# Side-chain changes in a nanobody designed against ribosomal protein uL22

The target is large ribosomal subunit protein uL22 from Actinomycetota.

Target sequence: MRSRKPARPQATAKFVRVSARKARLVADLIRGKSVPEAQAILAFSTRAAAEPVRKVLESAMANADHNAGLDVRELYLTRVTIDEGPTMRRFRPRAQGRASRINKRTCHITIGLGPYGSEAGGRA

Starting nanobody, numbered sequentially along the chain: QVQLQESGGGLVQAGGSLRLSCAASGRFEDMKMVGWFRKAPGKEREFVAAIDLTWDEIYYADSVKGRFAFSRDNAKNTVYLQMNSLKPEDTAVYYCVAKPKVTDGFNYRGDDLYWGQGTQVTVSS

All structures are computed, and each change in binding reflects how a structure prediction model rates the interface, not a measurement.

1. The first round makes Y108F in CDR3, where the binder's Tyr108 lies against the target's Ala50 and Glu51 and hydrogen-bonds to Arg54. Predicted affinity is essentially unchanged, and the starting design remains the parent, the design to which mutations are applied. Phe108 lacks the hydroxyl and keeps no steady contact with the target, which suggests that the tyrosine's contacts contribute little.

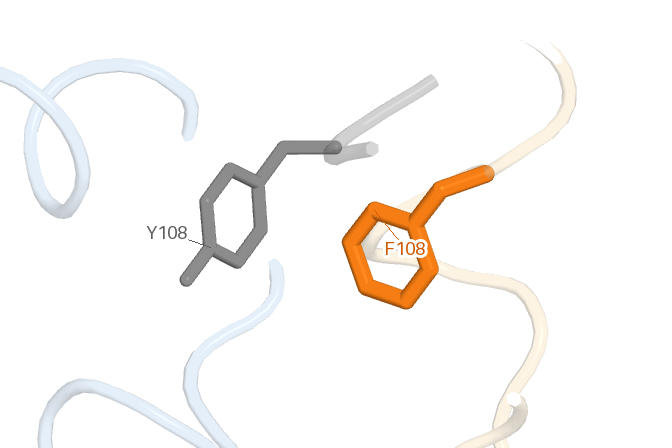
Y108F with the old binder overlaid on the new pose, the old side chain gray and the new one orange; target residues, blue in these close-ups, are too distant to appear. In every panel, a dashed line is a polar contact in that particular model; a bond that most other predictions lack is treated as absent in the text.

2. Y108Q replaces the same tyrosine, together with D111N at a CDR3 aspartate that has no stable target contact. The variant is a better predicted binder and becomes the parent. Neither new amide engages the target steadily, and the binder's Lys99 stops packing against target Ala43. The contacts do not explain the gain, and neither mutation can be credited alone.

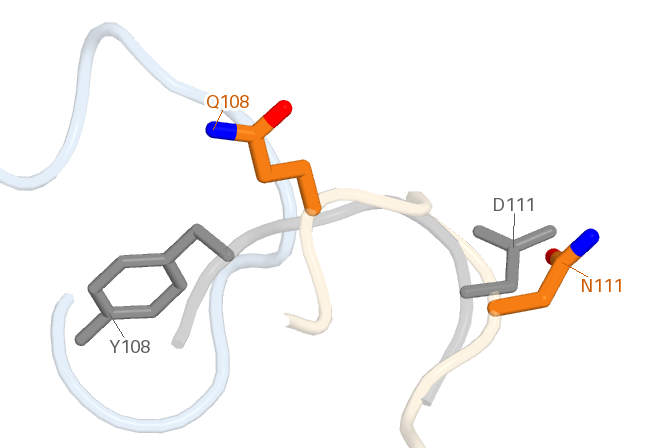
Y108Q and D111N with the old binder overlaid on the new pose and no target residue near enough to draw.

3. A50L and Y59F both fall in CDR2. The binder's Ala50 rests on target Phe44, while Tyr59 covers Pro36, Gln39 and Ala40 of a target helix. The calculation strongly disfavors the pair, and the parent is kept. No reliable pose emerges. Leucine may crowd Phe44 where a methyl group fits, although the lost hydroxyl could also contribute.

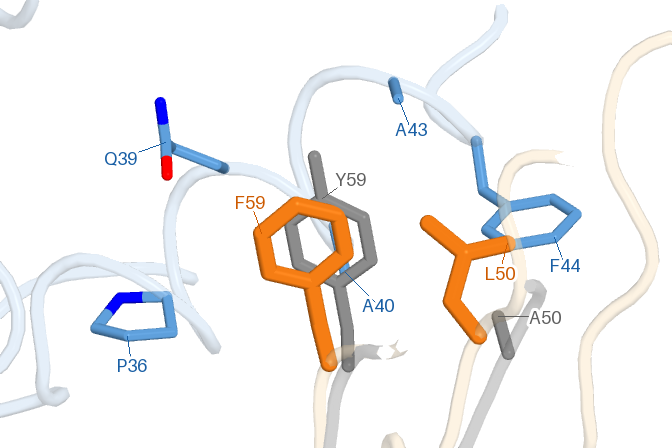
A50L and Y59F laid onto the parent's pose, beside target Pro36, Gln39, Ala40, Ala43 and Phe44.

4. Y59F returns with I58L, at a neighboring CDR2 isoleucine that makes no steady target contact. This combination is predicted to stabilize the complex, and both mutations are carried forward. Phe59 covers the same three residues as the tyrosine, while Leu58 at most grazes target Arg73. A plain aromatic ring may suit the nonpolar surface of Pro36 and Ala40, but the two effects are not separated. The result does point to A50L as the likely problem in round 3.

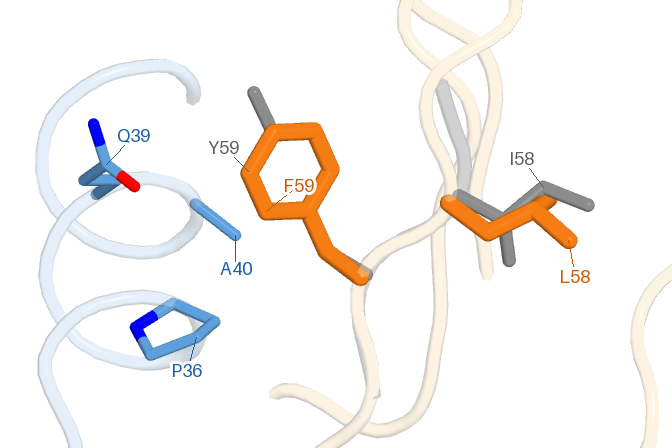
I58L and Y59F near target Pro36, Gln39 and Ala40.

5. M33W changes a CDR1 methionine that sits against target Ala43 and Phe44. Predicted affinity is higher, and this variant becomes the parent. Trp33 keeps both contacts and also reaches Ala40, and a salt bridge appears between the binder's Glu57 and target Arg73. The broad indole probably covers the flat, alanine-rich helix face more fully than a flexible methionine can.

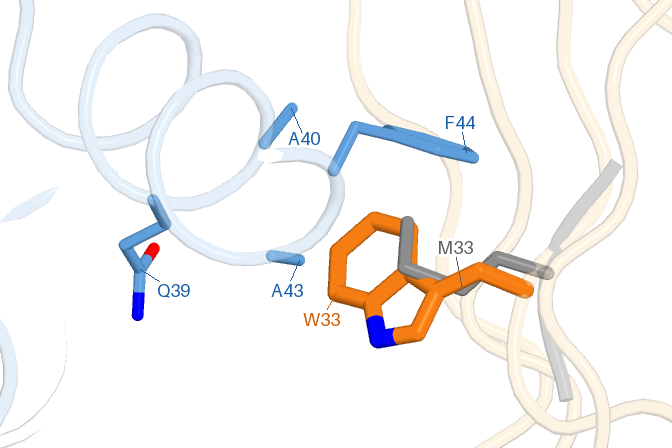
M33W beside target Gln39, Ala40, Ala43 and Phe44.

6. G35A adds a methyl group in CDR1, where Gly35 only brushes target Phe44, and D112Y replaces a CDR3 aspartate with no lasting target contact. Together they are expected to hurt considerably, so neither is retained. Ala35 now presses on Phe44, the binder's Ala50 loses its contact with that ring, and Tyr112 finds no steady partner. The methyl may displace Phe44 from a snug pocket, though an effect of Tyr112 on the loop cannot be excluded.

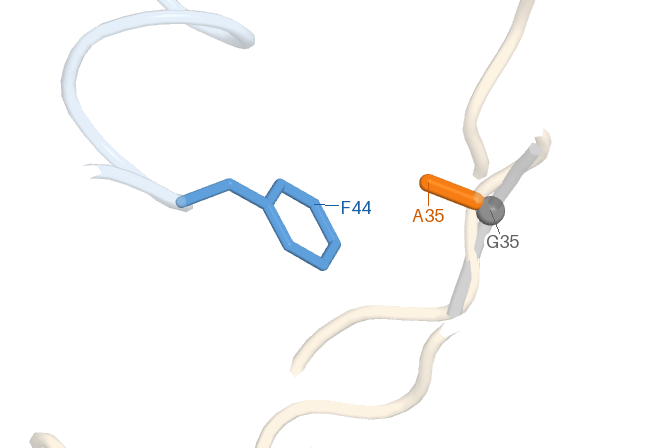
G35A next to target Phe44.

7. L58E and F59L alter adjacent CDR2 residues: Leu58, at the fringe of target Arg73, and Phe59, which lies over Pro36, Gln39 and Ala40. The variant is a much poorer predicted binder, and the parent stands. The model cannot place it with confidence, so there is no evidence that Glu58 pairs with the arginine. A smaller side chain at 59, a new charge at 58, or both may be responsible.

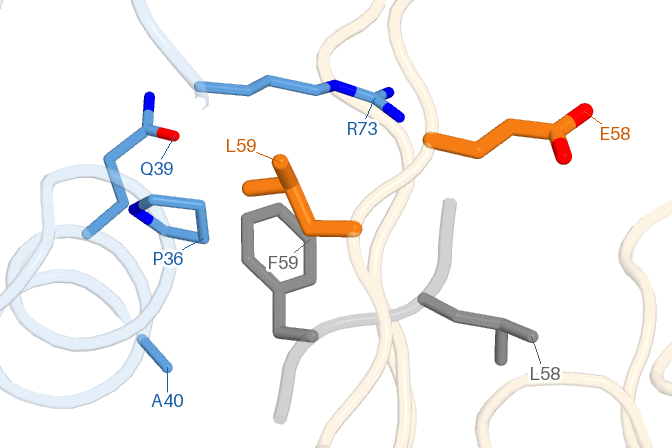
L58E and F59L with target Pro36, Gln39, Ala40 and Arg73.

8. W33Y exchanges the ring that spans target Ala40, Ala43 and Phe44, while N111Q lengthens a CDR3 residue with no steady contact. Predicted affinity is lower, and the pair is discarded. Tyr33 holds Ala43 and Phe44 but not Ala40, and the bridge from binder Glu57 to target Arg73 disappears. Gln111 remains unengaged, although the binder's Arg109 now meets target Ala48. The losses reverse the gains of round 5, which suggests, without isolating it, that the smaller ring is the cause.

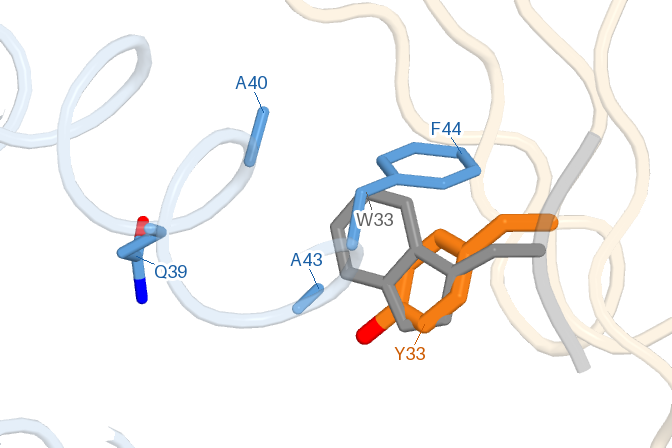
W33Y beside target Gln39, Ala40, Ala43 and Phe44.

9. L58G alone removes the side chain that skims target Arg73. The mutation is predicted to destabilize the complex severely and is not adopted. No dependable pose is found. So marginal a contact hardly explains the loss; more plausibly, glycine loosens the stretch of CDR2 that presents Glu57 and Phe59.

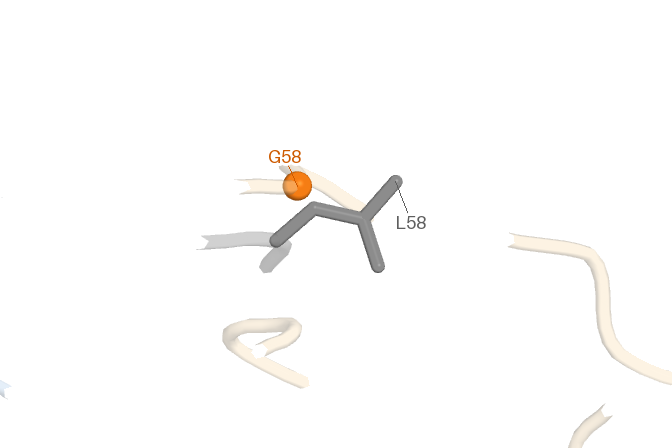
L58G, with no target residue close enough to be shown.

10. E57K reverses the charge of the binder residue bridged to target Arg73, and L58N makes its lightly touching neighbor polar. Predicted affinity falls sharply, leaving the parent in place. Again the binding mode is uncertain. Lysine would be expected to repel the arginine, but round 9 shows that position 58 is sensitive by itself, so the loss cannot be assigned to charge alone.

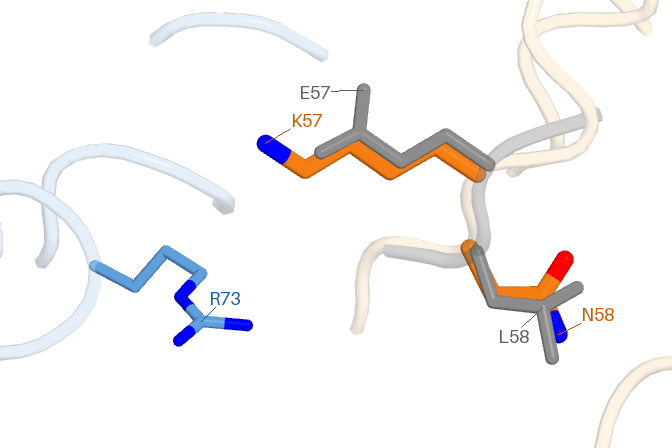
E57K and L58N near target Arg73.

11. L58H puts an imidazole in place of the leucine at the edge of target Arg73. The calculation disfavors it, and leucine stays. His58 makes the same glancing contact, so the contacts offer no explanation. Histidine costs less than glycine, perhaps because it keeps enough bulk to support CDR2 in part.

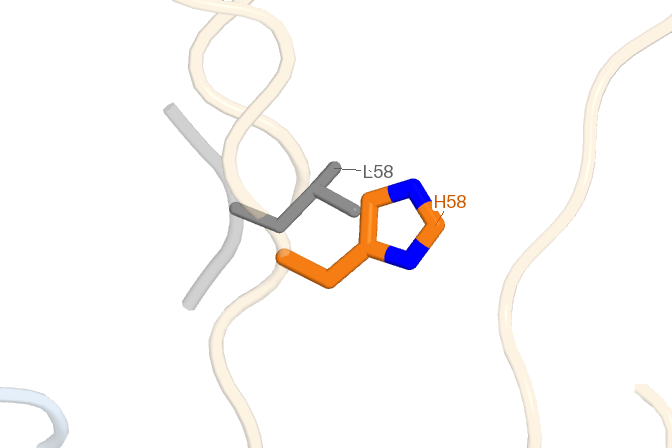
L58H, with no target residue within drawing distance.

12. W33I replaces the tryptophan lying across target Ala40, Ala43 and Phe44, and N111T changes the unengaged CDR3 asparagine. This is a far poorer predicted binder than the parent, which is retained. Ile33 reaches only Phe44, and Thr111 just grazes target Thr46. Although position 111 changes too, the result fits round 8: the less of the helix residue 33 covers, the worse the prediction.

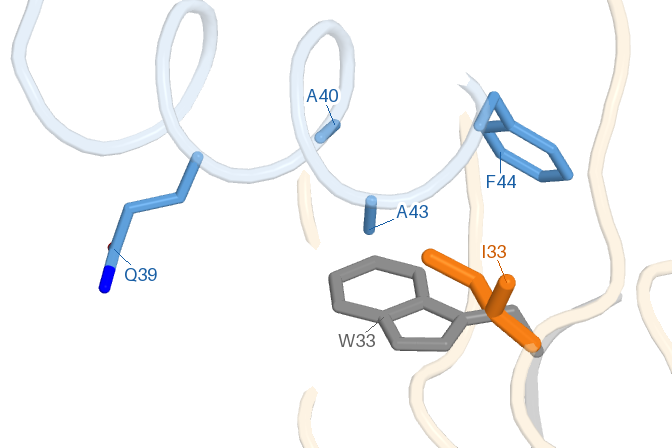
W33I beside target Gln39, Ala40, Ala43 and Phe44.

13. L58V shortens the leucine near target Arg73, and G110F adds a ring in CDR3, where Gly110 lightly touches Thr46 in a target loop. The pair is expected to hurt and is dropped. Val58 has no steady contact, whereas Phe110 packs against target Thr46 and Ala48, and the binder's Asn111 also settles on Thr46. The added packing may be outweighed by the loss of leucine or of glycine's backbone freedom.

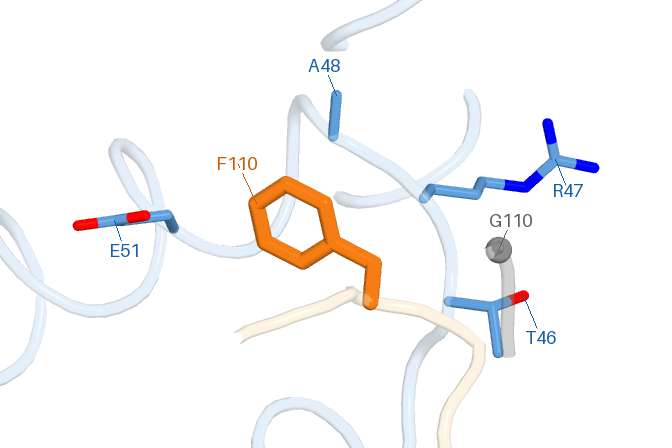
G110F with the old binder overlaid on the new pose, near target Thr46, Arg47, Ala48 and Glu51.

14. L113T changes a CDR3 leucine that lies against target Phe44 and Thr46. It is strongly disfavored by the calculation, and the parent is unchanged. Thr113 hydrogen-bonds to the backbone of Phe44, and the binder's Lys99 gains packing on Ala43 and Phe44, but the leucine's contacts are gone. A hydrogen bond appears to be a poor substitute for nonpolar cover of the aromatic ring.

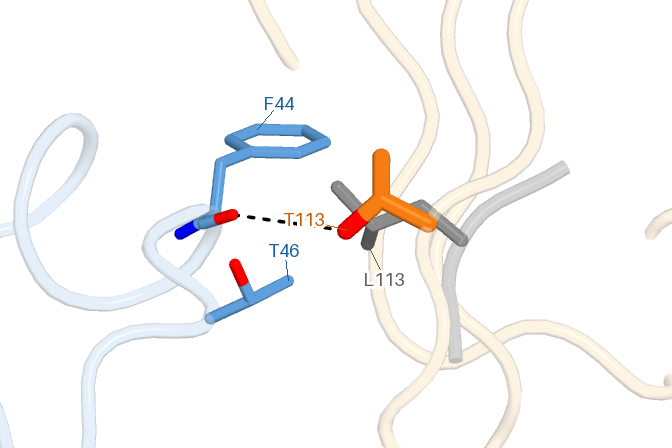
L113T next to target Phe44 and Thr46.

15. L58I restores the original isoleucine where Leu58 skirts target Arg73, and G110W replaces the glycine that brushes Thr46. Predicted affinity is lower, so neither mutation is kept. Ile58 has no steady contact, Trp110 only skims Thr46 despite its size, and binder Glu57 loses its bridge to Arg73. As in round 13, a β-branched residue at 58 and a large ring at 110 arrive together, and either could be the cause.

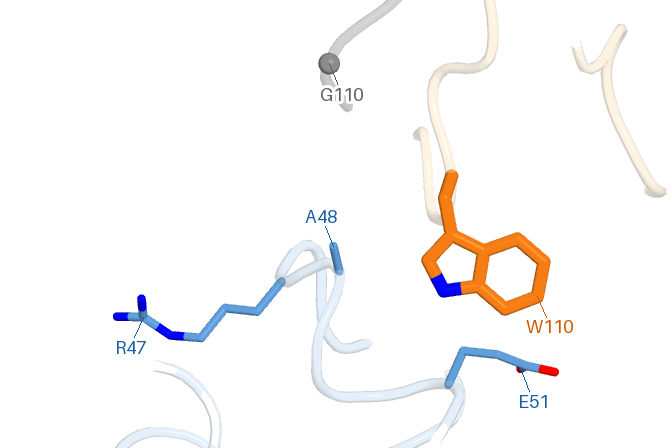
G110W with the old binder overlaid on the new pose, near target Arg47, Ala48 and Glu51.

The best design is that of round 5, which carries M33W, I58L, Y59F, Y108Q and D111N. It is a much better predicted binder than the starting nanobody, and its interface is modelled with confidence.

Final sequence: QVQLQESGGGLVQAGGSLRLSCAASGRFEDMKWVGWFRKAPGKEREFVAAIDLTWDELFYADSVKGRFAFSRDNAKNTVYLQMNSLKPEDTAVYYCVAKPKVTDGFNQRGNDLYWGQGTQVTVSS

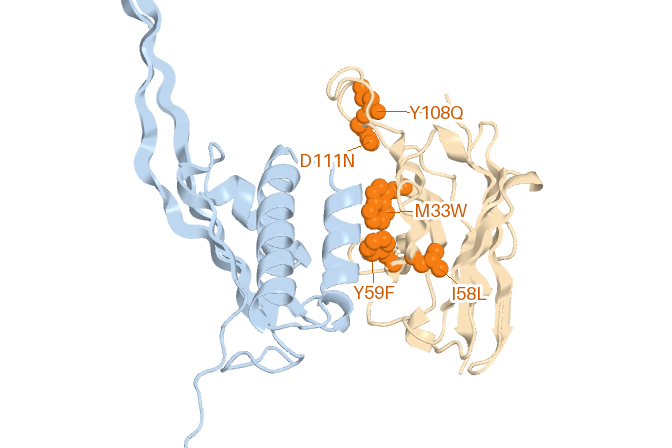
The final complex, with the target pale blue, the binder pale orange and the side chains that differ from the start as orange spheres.

The predictions favor a close, largely nonpolar fit over the target helix from Pro36 to Phe44. Target Phe44 is central, surrounded by the binder's Trp33, Phe37, Ala50, Val97 and Leu113. Position 33 does best with a broad aromatic that also covers Ala40 and Ala43, and position 113 with leucine rather than a small polar residue. Further along the helix, binder Phe59 covers Pro36, Gln39 and Ala40, while framework Phe47 lies on Glu37, Ala40 and Ile41.

Polar contacts border this core. Binder Glu57 pairs with target Arg73, Lys99 hydrogen-bonds to the backbone of Ala43, and Asp62 bonds to Ser34 and, through a backbone hydrogen bond, to Glu37, despite their like charges. Leucine is favored at binder position 58 even though it scarcely meets the target.

The calculations argue against glycine or histidine at 58 and threonine at 113. On the weaker evidence of paired mutations, they also disfavor extra bulk at 35, 50 or 110, smaller side chains at 33 or 59, and a positive charge at 57. Additional contacts at the edge of the site do not by themselves raise predicted affinity.